Fitting a nanobody to a tyrosine-rich surface

A protein surface covered in tyrosines poses an awkward chemical problem. Each ring offers a broad, oily face, but it ends in a hydroxyl that needs water or a hydrogen-bond partner. With histidines, aspartates and an arginine mixed in, a binder has to cover the rings without stranding the polar groups between them.

The site here was such a surface, built mostly from beta strands and nearby loops. It belonged to a Fibrobacter succinogenes major paralogous domain-containing protein from Pseudoprevotella muciniphila, and the binder was a 125-residue nanobody. Every structure and every effect on binding described here was computed, and none was measured.

The target, possibly one domain of the full protein: MVAITTSFLPLTLSAQNGMDHGHRYIDLGLPSGTKWADCNIGAKTRTNYGYYYAWGETSRKTKYDWDSYKFGSDKLTKYCTDSDYGEDGFTDDKEELDLSDDVARKLWGGKWRIPSDEQFEELIEHTKHRWTKINGVKGMLFTGRNGHSIFLPAAGHRYGTSLYDAGSGANYWSRTLNADSPDYAYCLYFYSDGVYVTHLPQLRTHCTARAF

The starting nanobody: QVQLVETGGGLVQTGGSLRLSCKASGRTKLINMMGWFRQAPGKERDFVAKILWVGGSTTYADSVKGRFTISRDNASNMVYLLMNNLKPEDTAVYYCAASLGLYPADVGTELFDYWGQGTQVTVSS

The predicted pose of the binder on its target:
Amino acid sequence: MVAITTSFLPLTLSAQNGMDHGHRYIDLGLPSGTKWADCNIGAKTRTNYGYYYAWGETSRKTKYDWDSYKFGSDKLTKYCTDSDYGEDGFTDDKEELDLSDDVARKLWGGKWRIPSDEQFEELIEHTKHRWTKINGVKGMLFTGRNGHSIFLPAAGHRYGTSLYDAGSGANYWSRTLNADSPDYAYCLYFYSDGVYVTHLPQLRTHCTARAF
Amino acid sequence: QVQLVETGGGLVQTGGSLRLSCKASGRTKLINMMGWFRQAPGKERDFVAKILWVGGSTTYADSVKGRFTISRDNASNMVYLLMNNLKPEDTAVYYCAASLGLYPADVGTELFDYWGQGTQVTVSS
């Protein structure tokens, strides 16, 4: 979670970009005051794809299928809201990633976190979206009403050892479980024609991560 | 689990039209894309068309562009394939397919998790 900073001007709130634990955040002027990282986890520039993670894992893997998922191979051992999906009927009713399972917190420290589905919805609702290319890298530019922007590269996603849709679209994990189907988690999805919040099976898919 | 049932196949003359339907049932909220494949005797299943559940973006095989239209009705969990200007080479068993993953640009059979039993389309000369 990025600390919200505001201008101390008595008549207006001003947008403030800044740094936290060595990572840059951008103030987009969103209603919540939420600020967004200017690059992906594992990236050093706004156009670098960064790394891909299974949902709730904080270390990279080379193979991503149900057999290797940290929180269960057939039935879930964490983040389970329905006993039909839990190992031996397990449930813990956790609907959001614990801090210990949050790759942004693990790698960047401070108050950084993976966004919720609601924070992605806010981003979509309160910015202009432009499919564009920056330094030869295709992606989606999100511009707030204050004129500040973040660029999410079209990094695609991974299943098994294969990379799909790089240069064409992307999926970015939220920290939010699909509580109705706990084998799925919500993500930001975009392709050249639009931006959406949707869901993906967490053990079959590696997505990039963007902190807030 | 998801079950898919195709209807609408049959015999049609060259130049004719058919509309195939696919009803999805079961855990349909998990479907991220659906598509149609076809298989002529002695051949592999070939991609025909797909539609993404979110956003509704469509992709077509080159051999059917401009003649076939995929569409969906989320309320009824239906996907359709309107096939116009049919040719003898369109003769095949047509399969509805659904994926739990989301692959806007990719079209391989390996990306689809559930399959219908197929419906025969025969286009006579």

Numbering runs sequentially along each chain, without an antibody numbering scheme. In the starting model, all three of the nanobody's binding loops reached the target. CDR1 lay by target Y85, D183, Y184 and H199, and CDR2 rested on target Y189 and Y196. CDR3 stretched across target H157, Y164, D165, Y189 and Y191 and paired with R204. A script chose the changes, and each trial was built on the running best and compared with it.

The first trial combined N32L in CDR1 with L111Y in CDR3, and the pair was predicted to compromise affinity severely. Binder N32 had formed a hydrogen bond with the backbone of target H199, while binder L111 had leaned on target Y164. The variant could not be placed reliably on the target. Leucine has no side-chain group to make that bond, and tyrosine needs more room than leucine, so either change could have been responsible.

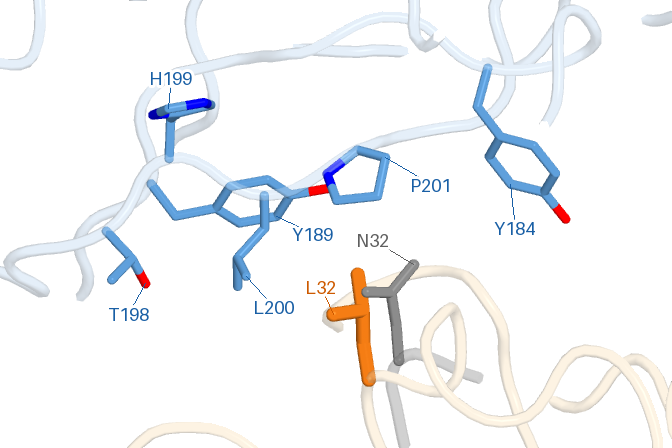
The N32L site near target Y184, T198, H199 and L200, with the old side chain in gray, the new one in orange and target residues in blue. Each close-up shows one of several predicted models, with close polar atoms joined by dashes; some don't hold up in repeat predictions, and the text doesn't count them.

N32S, tried alone, rendered the binder less potent in the prediction. Again the model settled on no dependable arrangement. Serine can form hydrogen bonds, but it is shorter than asparagine and may have fallen short of the target's H199 backbone. A backbone partner has little freedom to move closer, so reach can matter as much as polarity.

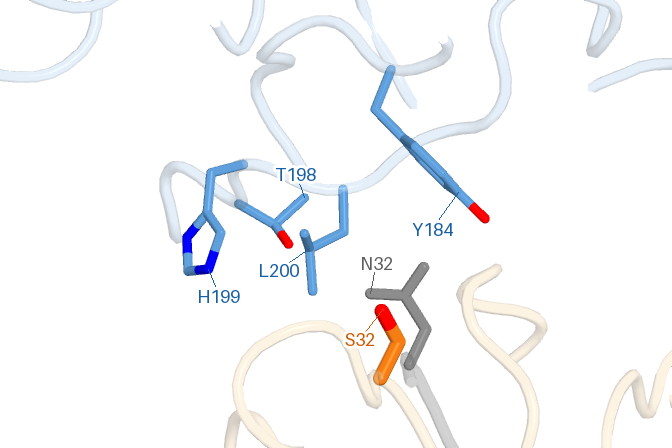
N32S beside target Y184, T198, H199 and L200.

Next came L52K in CDR2 with L100A in CDR3, which together were predicted to weaken binding sharply. Binder L52 had only grazed target Y189, and binder L100 had rested against target Y184. The variant's position was too uncertain to read new contacts from. One change brought a charge to the edge of an aromatic patch and the other removed most of a hydrophobic side chain, but their effects could not be separated.

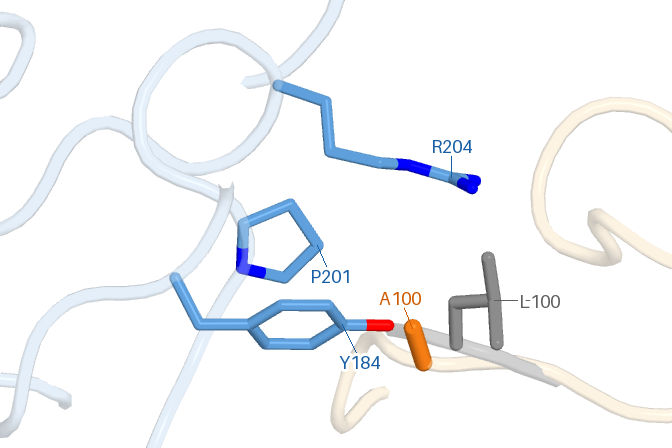
L100A with target Y184, P201 and R204.

The model's guess was that D113P, late in CDR3, weakened binding. The binder's aspartate had formed a salt bridge with target R204, and the proline variant had no well-defined docking position. Proline removes the charge, but it also restricts the backbone and lacks an amide hydrogen, so the cost may have come from the loop's shape as well as its chemistry.

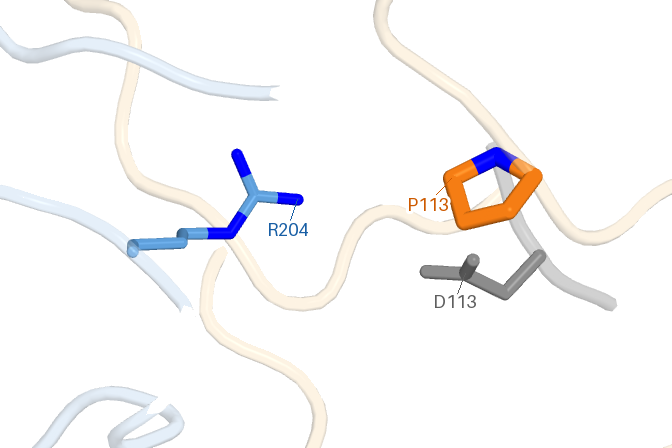
D113P next to target R204.

With Y103F in CDR3, predicted engagement of the target intensified, and this variant became the running best. The binder's tyrosine had lain against target H157 and Y164. Phenylalanine kept both and added target Y159, although binder A105 lost its backbone hydrogen bond to target D165. The two side chains differ only by a hydroxyl, which suggested that a plain ring sat more comfortably among these aromatic neighbours.

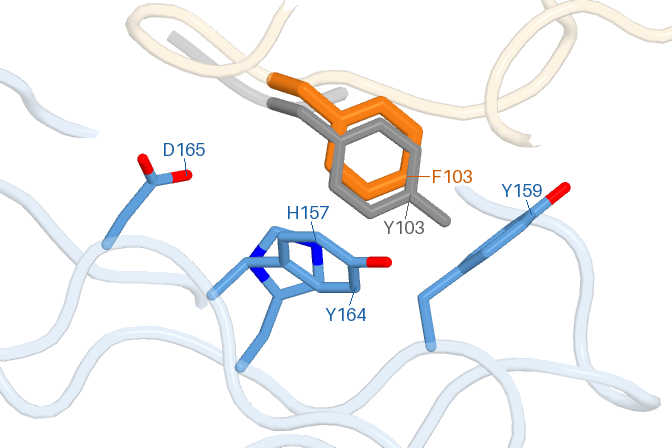
Y103F among target H157, Y159, Y164 and D165.

For V54L in CDR2, predicted affinity was far lower than for the running best. Binder V54 had nestled against target Y189 and Y196, whereas the leucine variant found no convincing fit. Both residues are hydrophobic, so shape was the likelier cause. Valine branches close to the backbone, while leucine carries its bulk farther out, where it may have crowded the rings.

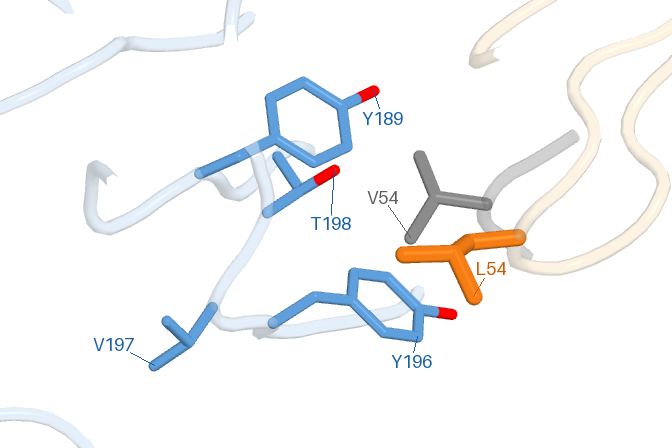
V54L beside target Y189, Y196 and T198.

The F103R change badly compromised modelled affinity. The binder's phenylalanine had sat among target H157, Y159 and Y164, and with arginine there the complex could no longer be predicted with confidence. Arginine can stack on aromatic rings, but its charged tip needs water or polar partners. It was probably a poor substitute in a spot that suited a neutral ring.

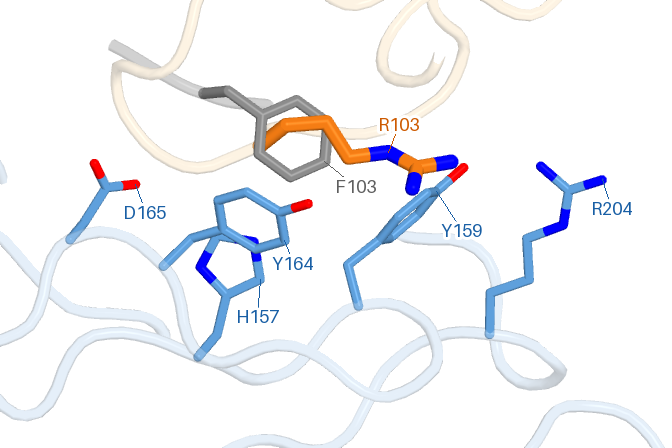
F103R laid onto the earlier design's pose, with target H157, Y159, Y164, D165 and R204.

N32Y rendered the binder much less potent, according to the model. The asparagine's bond to the target's H199 backbone gave way to an uncertain placement of the whole nanobody. Tyrosine holds its polar group at the far end of a bulky ring, presumably in the wrong place for that bond. Taken with the serine result, this pointed to a need for a polar group at just the right distance.

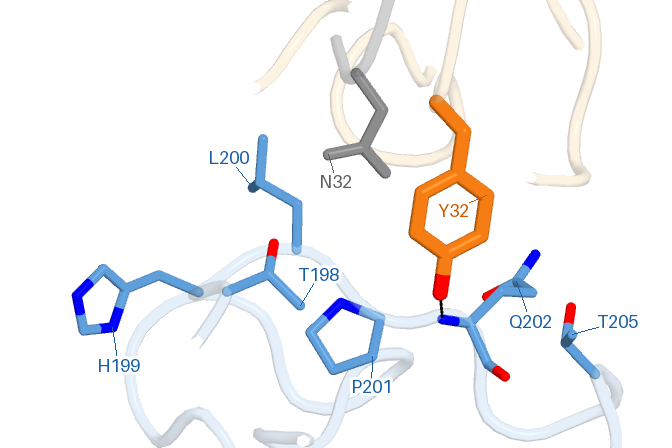
N32Y near target T198, H199, L200 and P201.

In the computational screen, L30I in CDR1 was predicted to strengthen binding, and it joined Y103F in the running best. Binder residue 30 touched target Y184 both before and after the change. The new contact appeared elsewhere, as a hydrogen bond from binder R27 to target S181. Isoleucine is the same size as leucine but branches nearer the backbone, which may have settled CDR1 into a slightly different position.

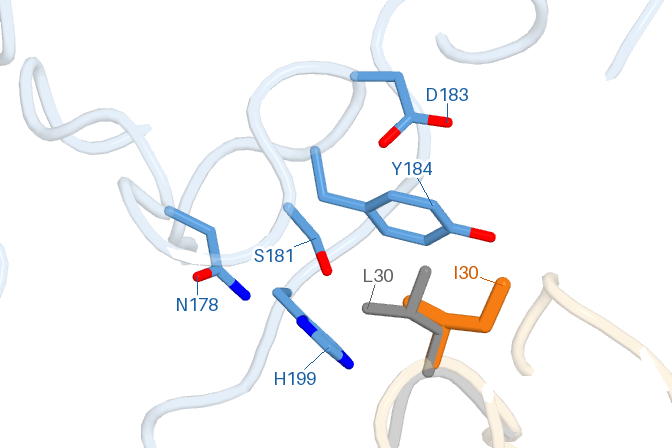
L30I with target S181, D183, Y184 and H199.

The model's verdict on F103Y, which restored the original residue, was weaker binding. Both rings contacted target H157, Y159 and Y164, so the contacts did not explain the difference. Tyrosine could evidently reach Y159 too, making that contact an unlikely reason for phenylalanine's earlier advantage. Perhaps the hydroxyl was partly shielded from water without finding a good partner.

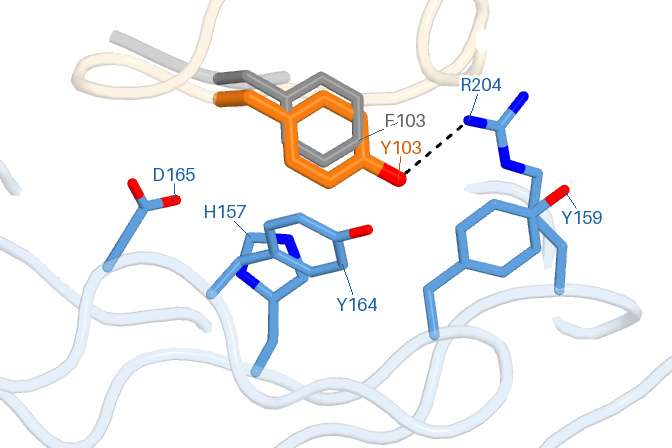
F103Y among target H157, Y159, Y164 and D165.

Modelled engagement grew stronger with P104K in CDR3, and the change was carried forward. The binder's proline had touched target Y189 and Y191. Lysine kept the Y191 contact and made a backbone hydrogen bond to target D165, and binder A105 regained its own backbone bond to that residue. In CDR2, binder L52 closed onto target Y189 and binder S57 onto target Y191. Although lysine is positive and aspartate negative, no salt bridge appeared. The gain more plausibly came from the backbone, since replacing proline supplies an amide hydrogen and lets the loop adjust.

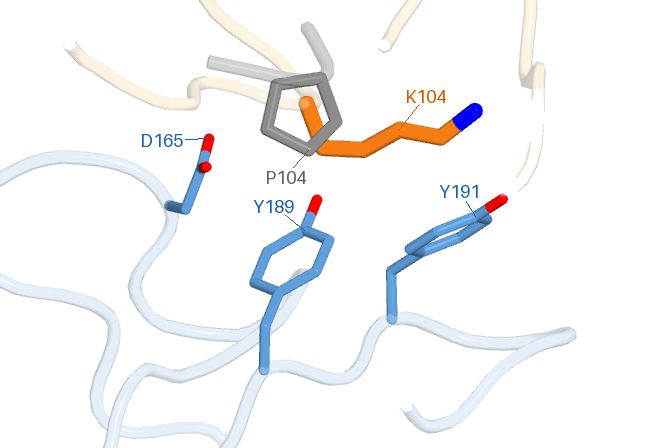
P104K beside target D165, Y189 and Y191.

For L102F, also in CDR3, computed affinity was lower than for the running best. Leucine and phenylalanine both lay against target Y189 and both made a backbone hydrogen bond to target H157, so the contacts left the loss unexplained. The larger, stiffer ring may simply have fitted less well. An aromatic surface does not always call for another aromatic residue.

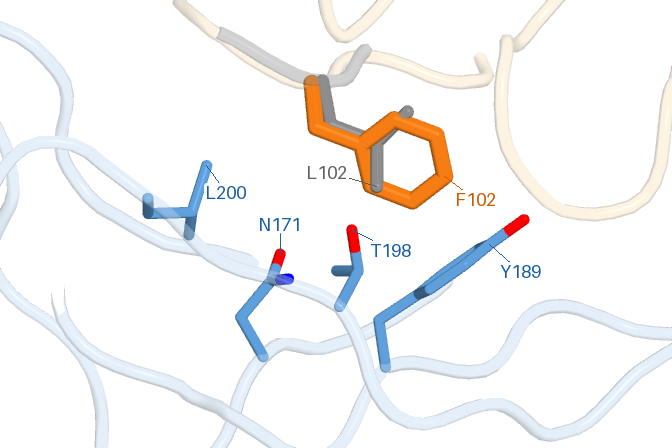
L102F with target N171, Y189, T198 and L200.

The D113L change left predicted affinity about the same, and the running best kept its aspartate. By then, binder D113 had both a hydrogen bond to target Y159 and the salt bridge to target R204. Leucine gave these up and only brushed R204, while binder I30 gained a backbone hydrogen bond to target Y184. The charge therefore looked dispensable, either because the salt bridge was worth little or because gains elsewhere offset it. This also made lost charge alone an unlikely explanation for the proline result.

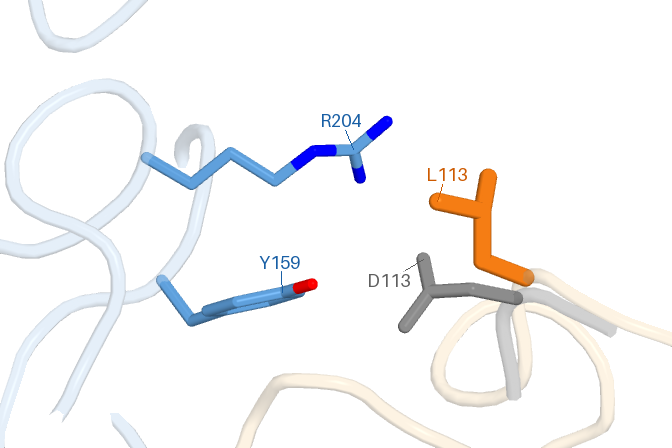
D113L near target Y159 and R204.

K104G rendered the binder neither clearly more nor less potent in the model, and the lysine stayed. Glycine lost the contact with target Y191 but preserved the backbone hydrogen bond to target D165. Because glycine has no side chain, this was an informative comparison. It supported the idea that lysine's advantage over proline lay mainly in the backbone.

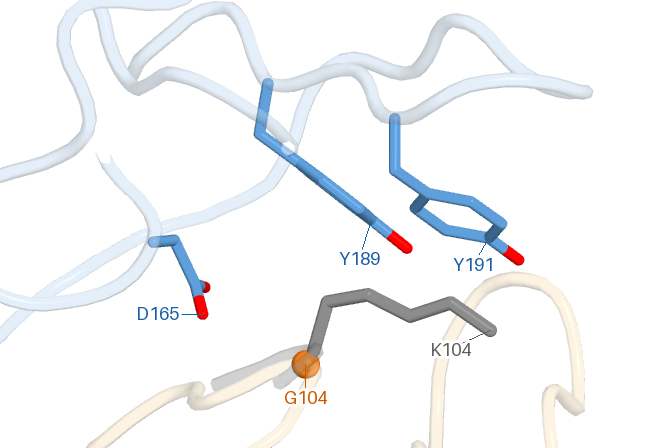
K104G beside target D165, Y189 and Y191.

G55T in CDR2 was predicted to weaken binding greatly. The binder's glycine had made only glancing contact with target Y191 and Y196, whereas threonine pressed against Y196. That closer contact did not account for the loss. Glycine can adopt backbone angles that are difficult for a branched residue, so threonine may have strained the loop or taken up space it needed.

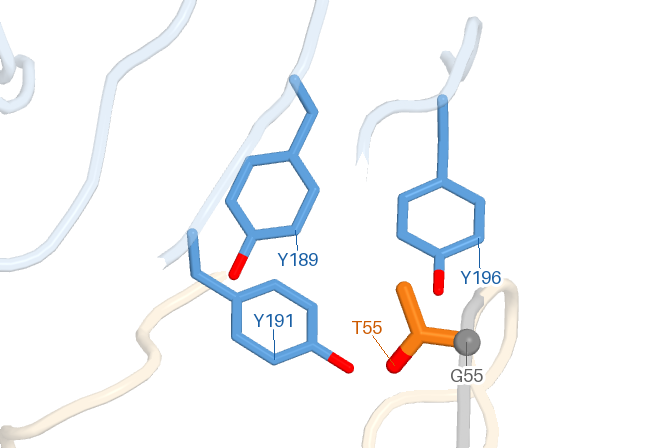
G55T with target Y189, Y191 and Y196.

The model's guess was that R27M in CDR1 and G101Q in CDR3 together strengthened binding, and both entered the running best. Binder R27 had contacted target Y85, S181 and D183, but methionine made no lasting contact. Binder K29 took over the salt bridge to target D183, and binder I30 gained a contact with target S181 and a backbone hydrogen bond to target Y184.

At binder position 101, glycine had only skimmed target Y159 and L200. Glutamine lay along Y159 and formed hydrogen bonds with target H157 and T205, while binder L102 lost its backbone bond to H157 and binder D113 lost its salt bridge to target R204. A side chain with a nonpolar stem and a polar tip seemed well suited to this mixed patch, but neither change was tried alone, so the credit belonged to the pair.

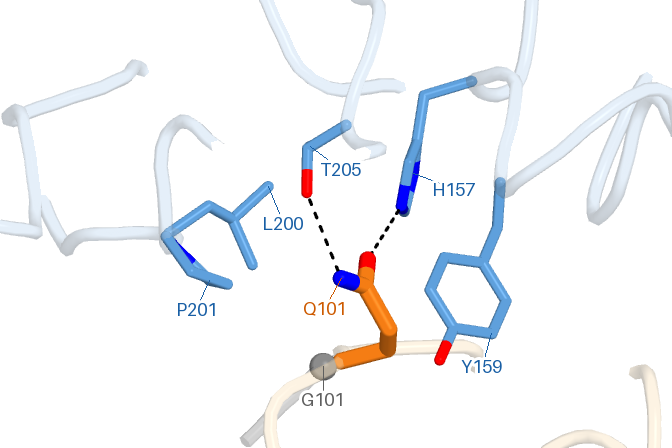
G101Q among target H157, Y159, L200, P201 and T205.

With D113S, predicted engagement waned, and the aspartate was retained. It had still been hydrogen bonded to target Y159, whereas serine had no consistent contact with the target. The rest of CDR3 shifted too. Binder Q101 lost its bond to target H157 as binder L102 regained one, Q101 replaced binder L100 against target P201, and binder F103 lost touch with target D165. Since leucine had been tolerated at 113 in an earlier design, while proline and serine were not, this position may have helped support the loop in a way that did not strictly require a charge.

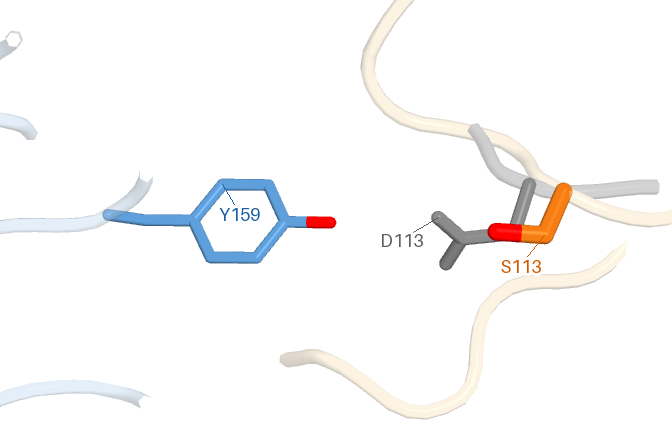
D113S next to target Y159.

The best design overall carried R27M, L30I, G101Q, Y103F and P104K. It was predicted to bind far better than the starting nanobody, and its interface was modelled with confidence.

Its sequence: QVQLVETGGGLVQTGGSLRLSCKASGMTKIINMMGWFRQAPGKERDFVAKILWVGGSTTYADSVKGRFTISRDNASNMVYLLMNNLKPEDTAVYYCAASLQLFKADVGTELFDYWGQGTQVTVSS

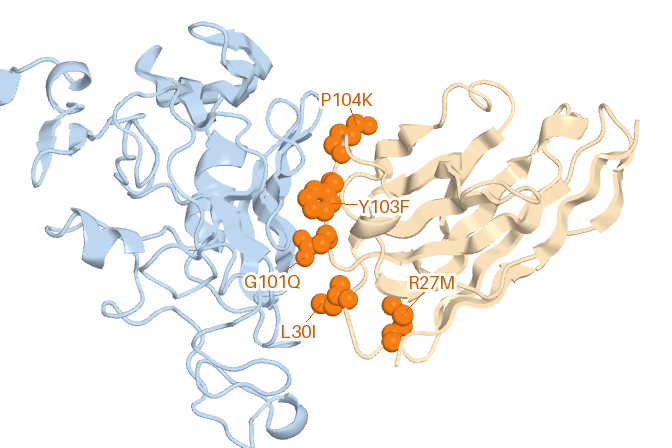
The whole final complex, with the target in pale blue, the binder in pale orange and the side chains that differ from the start as orange spheres.

Against this target, the predictions favored a CDR3 with a plain aromatic ring at binder position 103, set among target H157, Y159 and Y164. They favored a non-proline residue at 104, letting the backbone there and at 105 bond to target D165, and leucine over phenylalanine at 102, against target Y189. Glutamine at binder position 101, reaching target H157 and T205, was favored in combination with methionine at 27. At 113, aspartate served well, and leucine did about as well where it was tried.

In the binder's other loops, the predictions favored isoleucine at 30 against target Y184, asparagine at 32 for the target's H199 backbone, compact valine at 54 against target Y189 and Y196, and glycine at 55. They argued against extra bulk at binder positions 54, 55 and 102, a shorter or bulkier residue at 32, tyrosine or arginine at 103, and proline or serine at 113. Overall, they favored closely fitted nonpolar side chains on the target's rings, with well-placed hydrogen bonds between them.